A tyrosine lying between two cysteines, in the Cys-Pro-Tyr-Cys motif typical of glutaredoxins, was the landmark of this binding site. The target was a eukaryotic glutaredoxin domain-containing protein, and the binder was a helical minibinder of 87 residues. All structures and binding effects described here are computed estimates, which only experiments could confirm.

Target sequence: MSAAQTKTDSIIAENAVAVFSKSYCPYCKATKQLLNDLNAKYYSIELDQVDDGSAIQAYLKEKTNQGSVPNIFIGQKHVGGNSDLQAKNKKELEAQLKELNVIVA

Starting binder: SGESEELSEEEQEKLIRELLQEIYEILEEKGEKGGEEAWNEGMDLLDEKIEEKGMFKNNPEFQEIVKEIKKSENPEELREIIEKLLQ

Predicted complex (target, then binder):
């Protein structure tokens, strides 16, 4: 098991909401804004700013069949990208996040 | 052995133009349909070529091109940037 695989799987396992991101990506920014608007706690990692970012992204492509960012996981389940998150029913998404105990008051 | 181990500036410029043309073609095929998918396919191709050849390493023109491309906020802006660079 590669270091990138271990790190990626740990991030997904340890965080109810995980966003694999790049700092310059407008769709990553939109994902973060939506989660912030819902007062949802999430973990994000900027793959363009970490040495193993390319390896993580390659592993995510293997794991999910999605190589692009944002690459979003909620409750350890792959959601997809920003368009997939934005397409969710907002009340259902909010309920999911609340059940995962990531909504800040 | 001369210069057989490294790409010349001329060879690098050719690869850069080919990359820009490939991104342009992606945008022509997909840009009418949607933003995120088209933008991401262009950026994925860019990232692939950076990893593949180390083209980014010592080419300040390529570094500047990457910076310009990363300013785009949607596929329309990306297309405009590509068209300008291809002129």
């Amino acid at each position: 098991m590669s270091a990138a695989q271990t790190k990626t799987d740990s991030i997904i396992a340890e965080n109810a909401v995980a966003v694999f991101s790049k700092s310059y990506c407008p769709y990553c920014k939109a994902t973060k804004q939506l989660l912030n608007d819902l007062n949802a706690k999430y973990y994000s990692i900027e793959l363009d700013q970490v040495d193993d970012g390319s390896a993580i992204q390659a592993y995510l492509k293997e794991k999910t069949n999605q190589g692009s960012v944002p690459n979003i996981f909620i409750g350890q389940k792959h959601v997809g990208g920003n368009s997939d998150l934005q397409a969710k029913n907002k009340k259902e998404l909010e309920a999911q996040l609340k059940e995962l105990n990531v909504i800040v008051a | 052995s001369g210069e057989s181990e490294e790409l010349s500036e001329e060879e690098q410029e050719k690869l850069i133009r080919e990359l820009l043309q490939e991104i342009y073609e992606i945008l022509e095929e997909k840009g009418e349909k949607g933003g995120e998918e088209a933008w991401n396919e262009g950026m994925d191709l860019l990232d692939e070529k950076i990893e593949e050849k180390g083209m980014f390493k010592n080419n300040p023109e390529f570094q500047e091109i990457v910076k310009e491309i990363k300013k785009s906020e949607n596929p329309e802006e990306l297309r405009e940037i590509i068209e300008k660079l291809l002129q």

The landmark tyrosine was the target's Y27, which sat in a helix beside P26, just after a loop carrying K22, Y24 and C25. The starting binder faced the site mainly with its second helix, whose E36, W39, N40, D47 and E51 all met the target, while K70 reached over from helix 3. Each round tested one replacement against the baseline, meaning the best design up to that point.

The first round made E73D in a binder loop, where the glutamate only grazed the target's P26 and Y27. Predicted binding was essentially unchanged, and the baseline stayed. The aspartate grazed the same residues, so the length of this acidic side chain seemed to matter little.

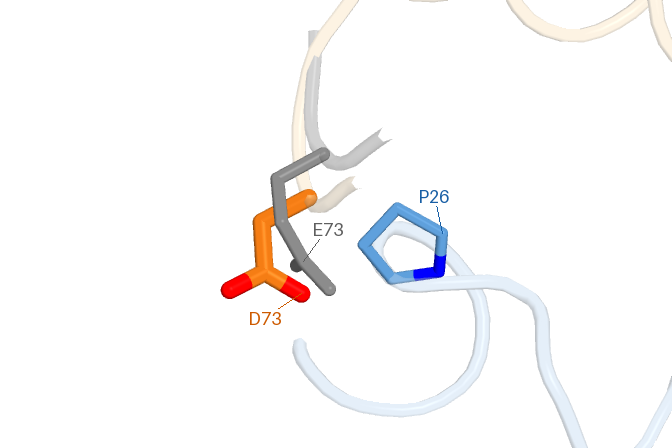
E73D near the target's P26, with the old side chain in gray, the new one in orange and target residues in blue. Each close-up shows one of several predicted models, with close polar atoms joined by dashes; some don't hold up in repeat predictions, and the text doesn't count them.

In round 2, K70E reversed the charge of a helix 3 lysine that lay against the target's Y24. The replacement was predicted to impair binding and was dropped. The variant could not be placed on the target with confidence. Lysine offers an aromatic ring a long hydrocarbon stem and a positive tip, and a shorter, negative side chain was plausibly a poor substitute.

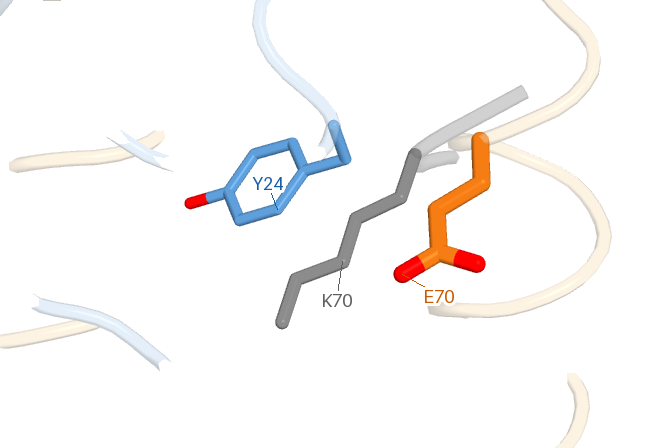
K70E, laid onto the earlier design's pose, beside the target's Y24.

Round 3 tried P75A in the binder's helix 4, where the proline made only slight contact with the target's Y27. This design came out ahead in the prediction and became the baseline. Alanine touched Y27 just as lightly, so the contacts did not explain the gain. Removing the proline ring may have let the local backbone settle more comfortably.

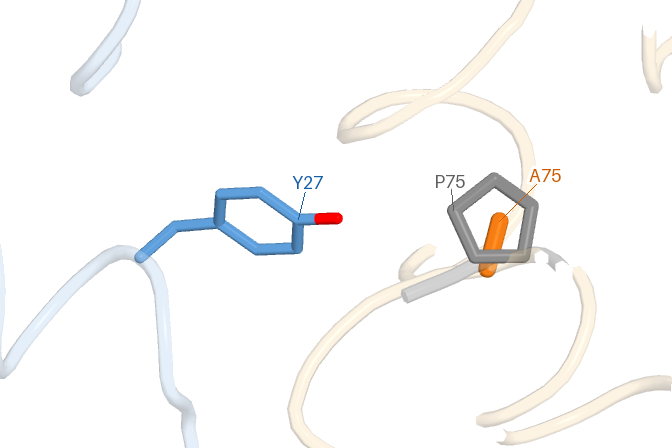
P75A next to the target's Y27.

Round 4 returned to the binder lysine resting on the target's Y24, with K70R. The prediction put the two designs about level, and lysine was retained. Arginine also lay against Y24, and elsewhere the binder's D44 gained a hydrogen bond to the target's Q57. Either long, positive side chain appeared to suit the position.

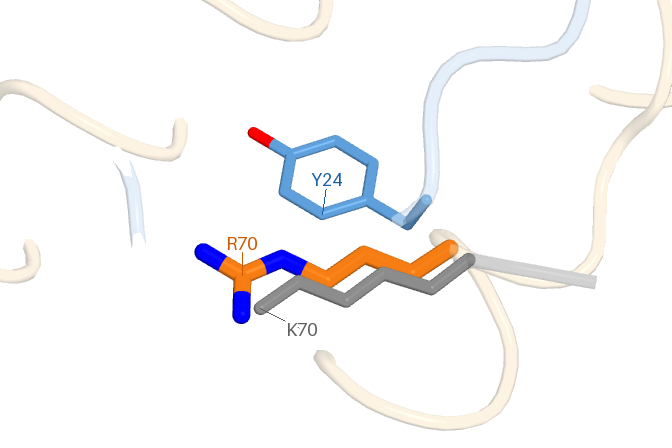
K70R alongside the target's Y24.

E36K followed in round 5. In the baseline, this helix 2 glutamate packed against the target's Y27 and N82 and formed hydrogen bonds with the backbone of N82 and S83 and with the S83 side chain. The variant came out far behind in the prediction and had no reliable bound arrangement. Backbone NH groups at the start of a helix are natural partners for a carboxylate, and lysine, a positive hydrogen bond donor, probably could not serve them.

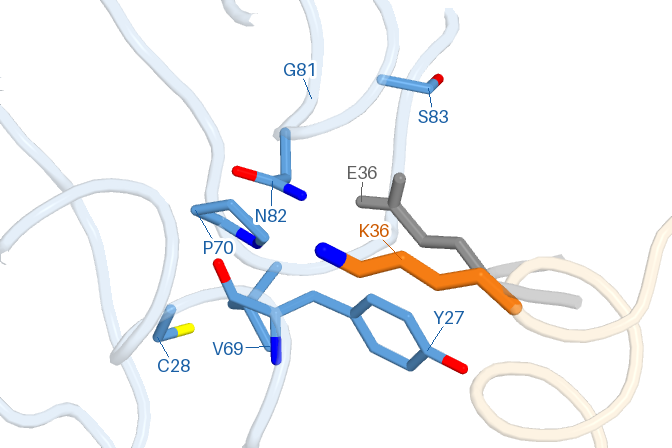
E36K, laid onto the earlier design's pose, among target residues including Y27, G81, N82 and S83.

Round 6 put a hydrophobic residue in place of the same glutamate, with its bonds to the target's N82 and S83, through E36I. It was predicted to impair binding severely, and no trustworthy complex emerged. Isoleucine might in principle pack against Y27, but it had no polar side-chain atoms to take over those bonds.

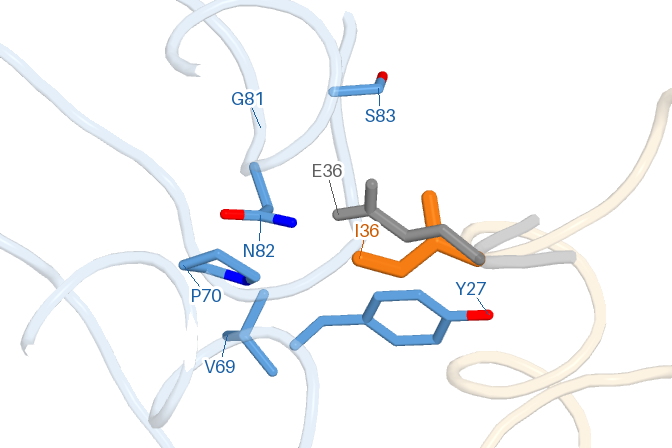
E36I with the target's Y27, N82, S83 and their neighbors.

With E36H, round 7 exchanged that glutamate and its hydrogen bonds for a polar ring. The prediction placed this variant far behind as well, again without a dependable pose. Histidine can accept a hydrogen bond, but it lacks the negative charge and paired oxygens of glutamate. Together, the three replacements suggested that this spot called for a carboxylate, and E36 stayed.

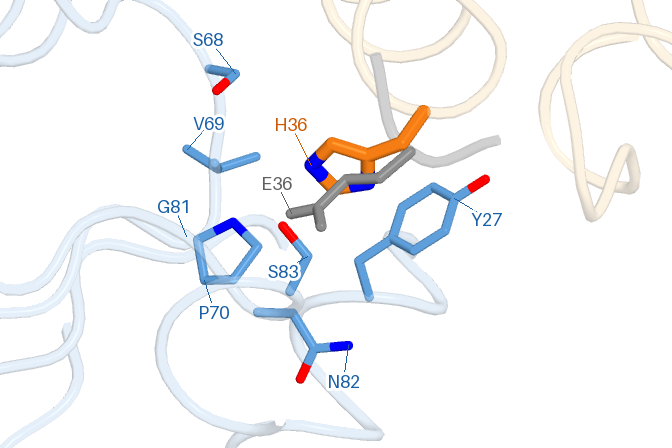
E36H near target residues including Y27, P70, N82 and S83.

Round 8 moved one turn along helix 2 to N40D. The binder's asparagine rested against the target's S68 and made a hydrogen bond to the backbone of V69. A large loss of binding was predicted, and the replacement was discarded. The variant's placement was too uncertain for its contacts to be read. Aspartate has nearly the shape of asparagine, so the added charge or the missing amide NH₂ was the likely cause.

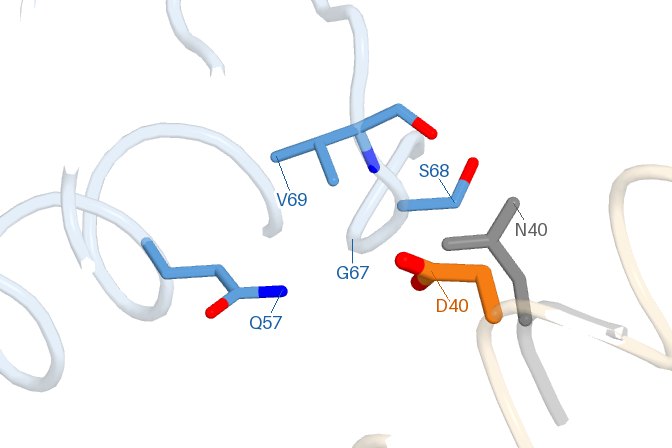
N40D facing the target's Q57, G67, S68 and V69.

In round 9, G35F added a large ring where a helix 2 glycine just brushed the target's Y27. This design fell far behind the baseline in the prediction, with no credible docked structure. Glycine lets a helix approach its neighbors closely, and phenylalanine may have crowded either Y27 or the binder's own fold.

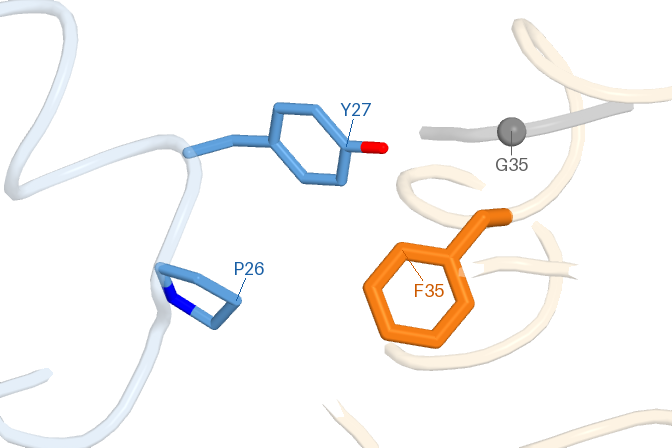
G35F beside the target's P26 and Y27.

Round 10 tested N74G in the loop before helix 4, where the binder's asparagine lightly touched the target's P26 and Y27. The replacement was predicted to improve binding and joined P75A in the baseline. The glycine itself still made little contact, but the backbones of the binder's G35 and A75 both gained hydrogen bonds to Y27. Glycine can adopt backbone angles that are difficult for other residues, which may have let the binder close more snugly around the tyrosine.

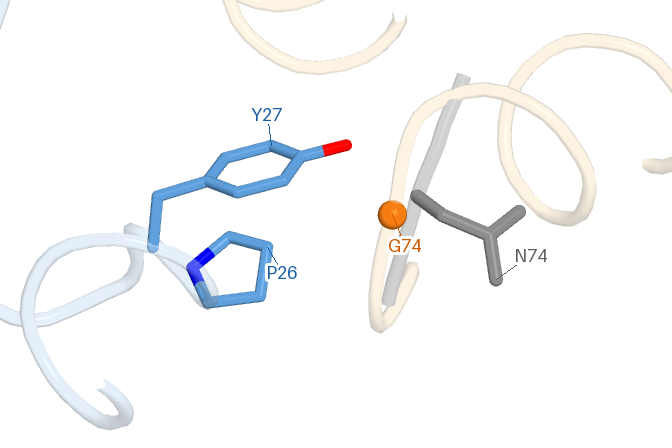
N74G near the target's P26 and Y27.

W39Y, in round 11, altered the helix 2 tryptophan that spread across the target's Y24, C25, P26 and Y27. It came out behind in the prediction, so tryptophan was kept. The new tyrosine held on to P26 and Y27 but lost Y24 and C25. A single ring was apparently too small to cover this largely nonpolar patch.

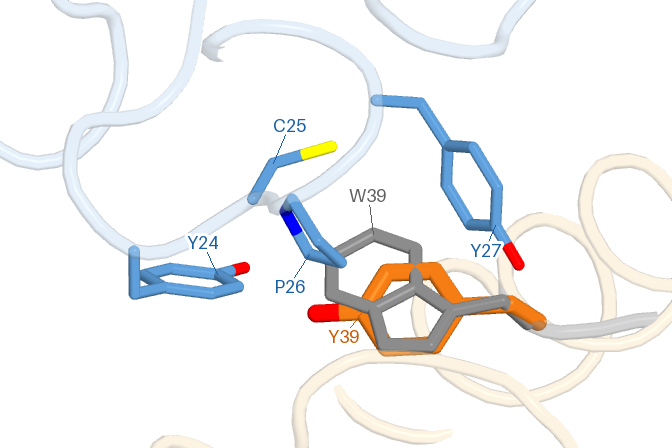
W39Y against the target's Y24, C25, P26 and Y27.

Round 12 made K70I, again at the binder lysine lying on the target's Y24. It was predicted to impair binding greatly and was set aside. Isoleucine still packed against Y24, so contact alone did not account for the result. The lost positive charge may have mattered, as may the poorer fit of a short, branched side chain in a helix.

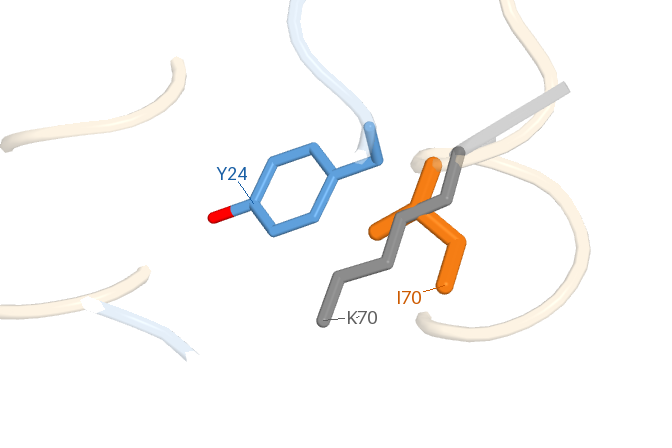
K70I next to the target's Y24.

In round 13, N40T replaced the binder asparagine that met the target's S68 and the V69 backbone. The prediction left this variant far behind. Yet threonine preserved both interactions, and the binder's D44 gained a salt bridge to the target's K22 and a hydrogen bond to Q57. These contacts gave no explanation for the loss, though threonine's shorter reach and branching might have strained the fit.

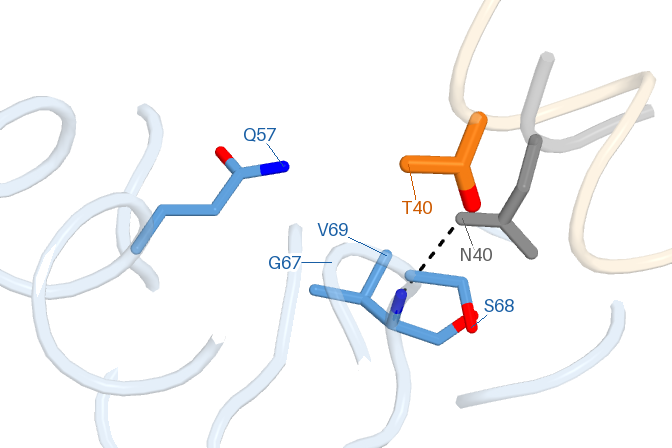
N40T with the target's Q57, G67, S68 and V69.

Round 14 repeated N40D on a baseline that now included N74G, with the asparagine still touching the target's S68 and bonded to the V69 backbone. Once more it was predicted to impair binding heavily. This time the contacts could be read: aspartate stayed against S68, formed a salt bridge with the target's K22 and a hydrogen bond with Q57, but lost the bond to V69. The binder's D44 also bonded to Q57. Since threonine had kept the V69 bond and still fared badly, the position seemed to need asparagine's particular combination of shape and neutral amide.

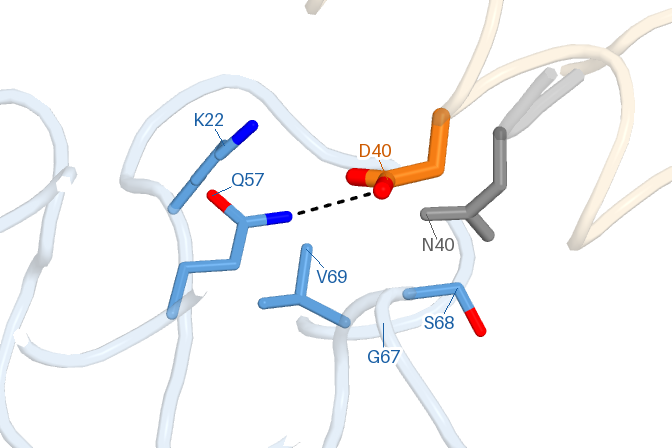
N40D among the target's K22, Q57, G67, S68 and V69.

K70M, in round 15, gave the binder an unbranched, neutral side chain in place of the lysine on the target's Y24. It came out behind in the prediction, though by less than isoleucine had, and was not adopted. Methionine maintained the Y24 contact, and the binder's E36 picked up packing against the target's G81. Across this series only arginine matched lysine, which suggested that positive charge counted along with length.

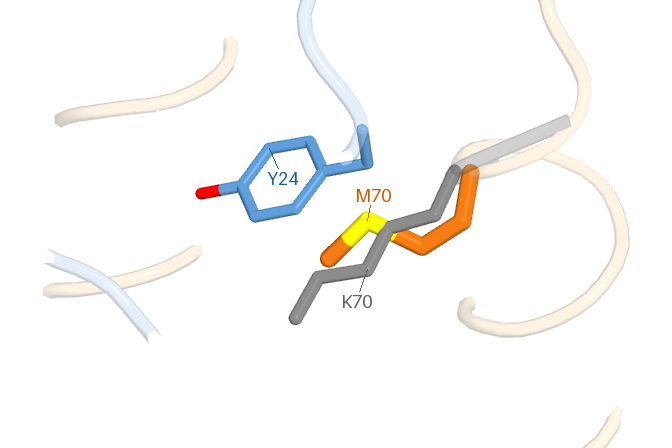
K70M beside the target's Y24.

Round 16 tried D44N on helix 2, where the baseline's aspartate made only marginal contact with the target's K22 and Q57. The prediction put this design ahead, and it became the new baseline. Asparagine formed hydrogen bonds with Q57 and with the backbone of the target's G67. An amide can donate as well as accept, so it could probably engage a backbone carbonyl that aspartate could not.

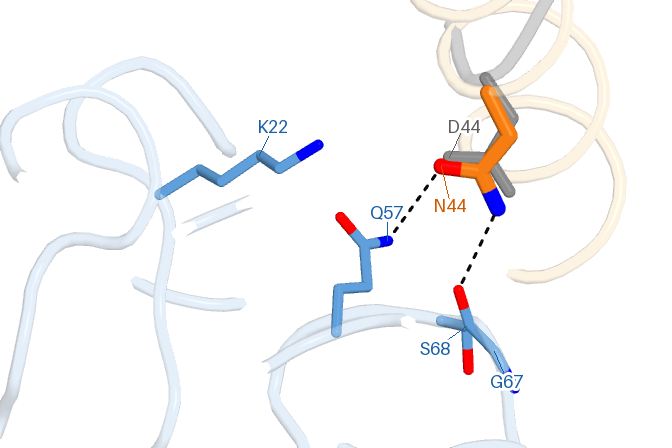
D44N near the target's K22, Q57, G67 and S68.

In round 17, E73R reversed the charge of the binder's loop glutamate, which by then only skimmed the target's P26. No appreciable change in binding was predicted, and the baseline stood. Arginine skimmed P26 in the same way. Like E73D, this pointed to a peripheral position with little preference for length or charge.

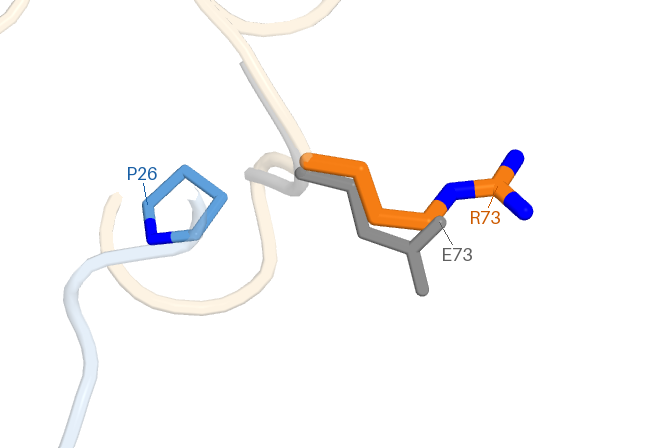
E73R near the target's P26.

Round 18 made N44S, shortening the binder asparagine that bonded to the target's Q57 and G67 backbone. Serine was predicted to impair binding, and asparagine remained. The new residue had no consistent contact with the target, presumably because its hydroxyl could not reach the partners that the amide had bridged.

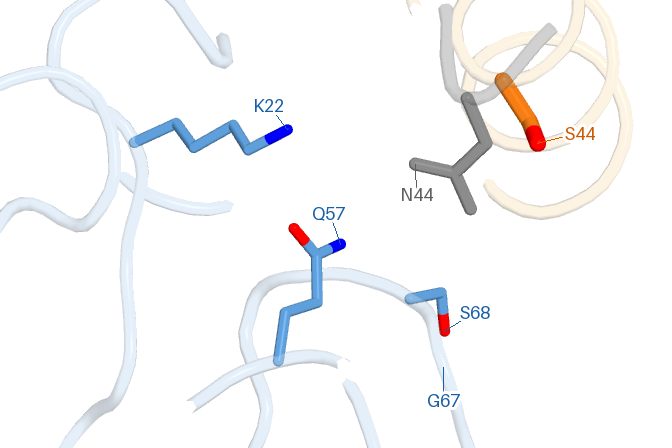
N44S with the target's K22, Q57, G67 and S68.

The best design overall therefore carried D44N/N74G/P75A. It came out far ahead of the starting binder in the prediction, and its interface was modelled with confidence.

Final binder: SGESEELSEEEQEKLIRELLQEIYEILEEKGEKGGEEAWNEGMNLLDEKIEEKGMFKNNPEFQEIVKEIKKSEGAEELREIIEKLLQ

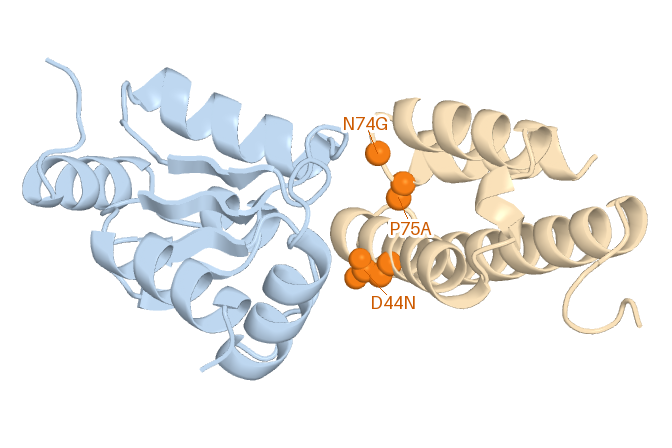
The whole final complex, with the target in pale blue, the binder in pale orange and the side chains that differ from the start as orange spheres.

For this target, the predictions favored an interface carried by the binder's helix 2. They called for glutamate at 36 to meet the target's N82 and S83, and tryptophan at 39 to cover Y24 through Y27. Asparagine was preferred both at 40, against the target's S68 and V69, and at 44, between Q57 and G67. The binder's M43 also packed on the target's Y24, D47 paired with K22 and E51 bonded to S54, although none of these was varied.

Around that core, the predictions favored lysine or arginine at binder position 70, beside the target's Y24. Near Y27 they preferred small binder residues, with glycine at 35 and 74 and alanine at 75, while position 73 was tolerant. They argued against bulk at 35, losing the carboxylate at 36, a smaller ring at 39, aspartate or a short hydroxyl side chain at 40 or 44, and a neutral or acidic residue at 70.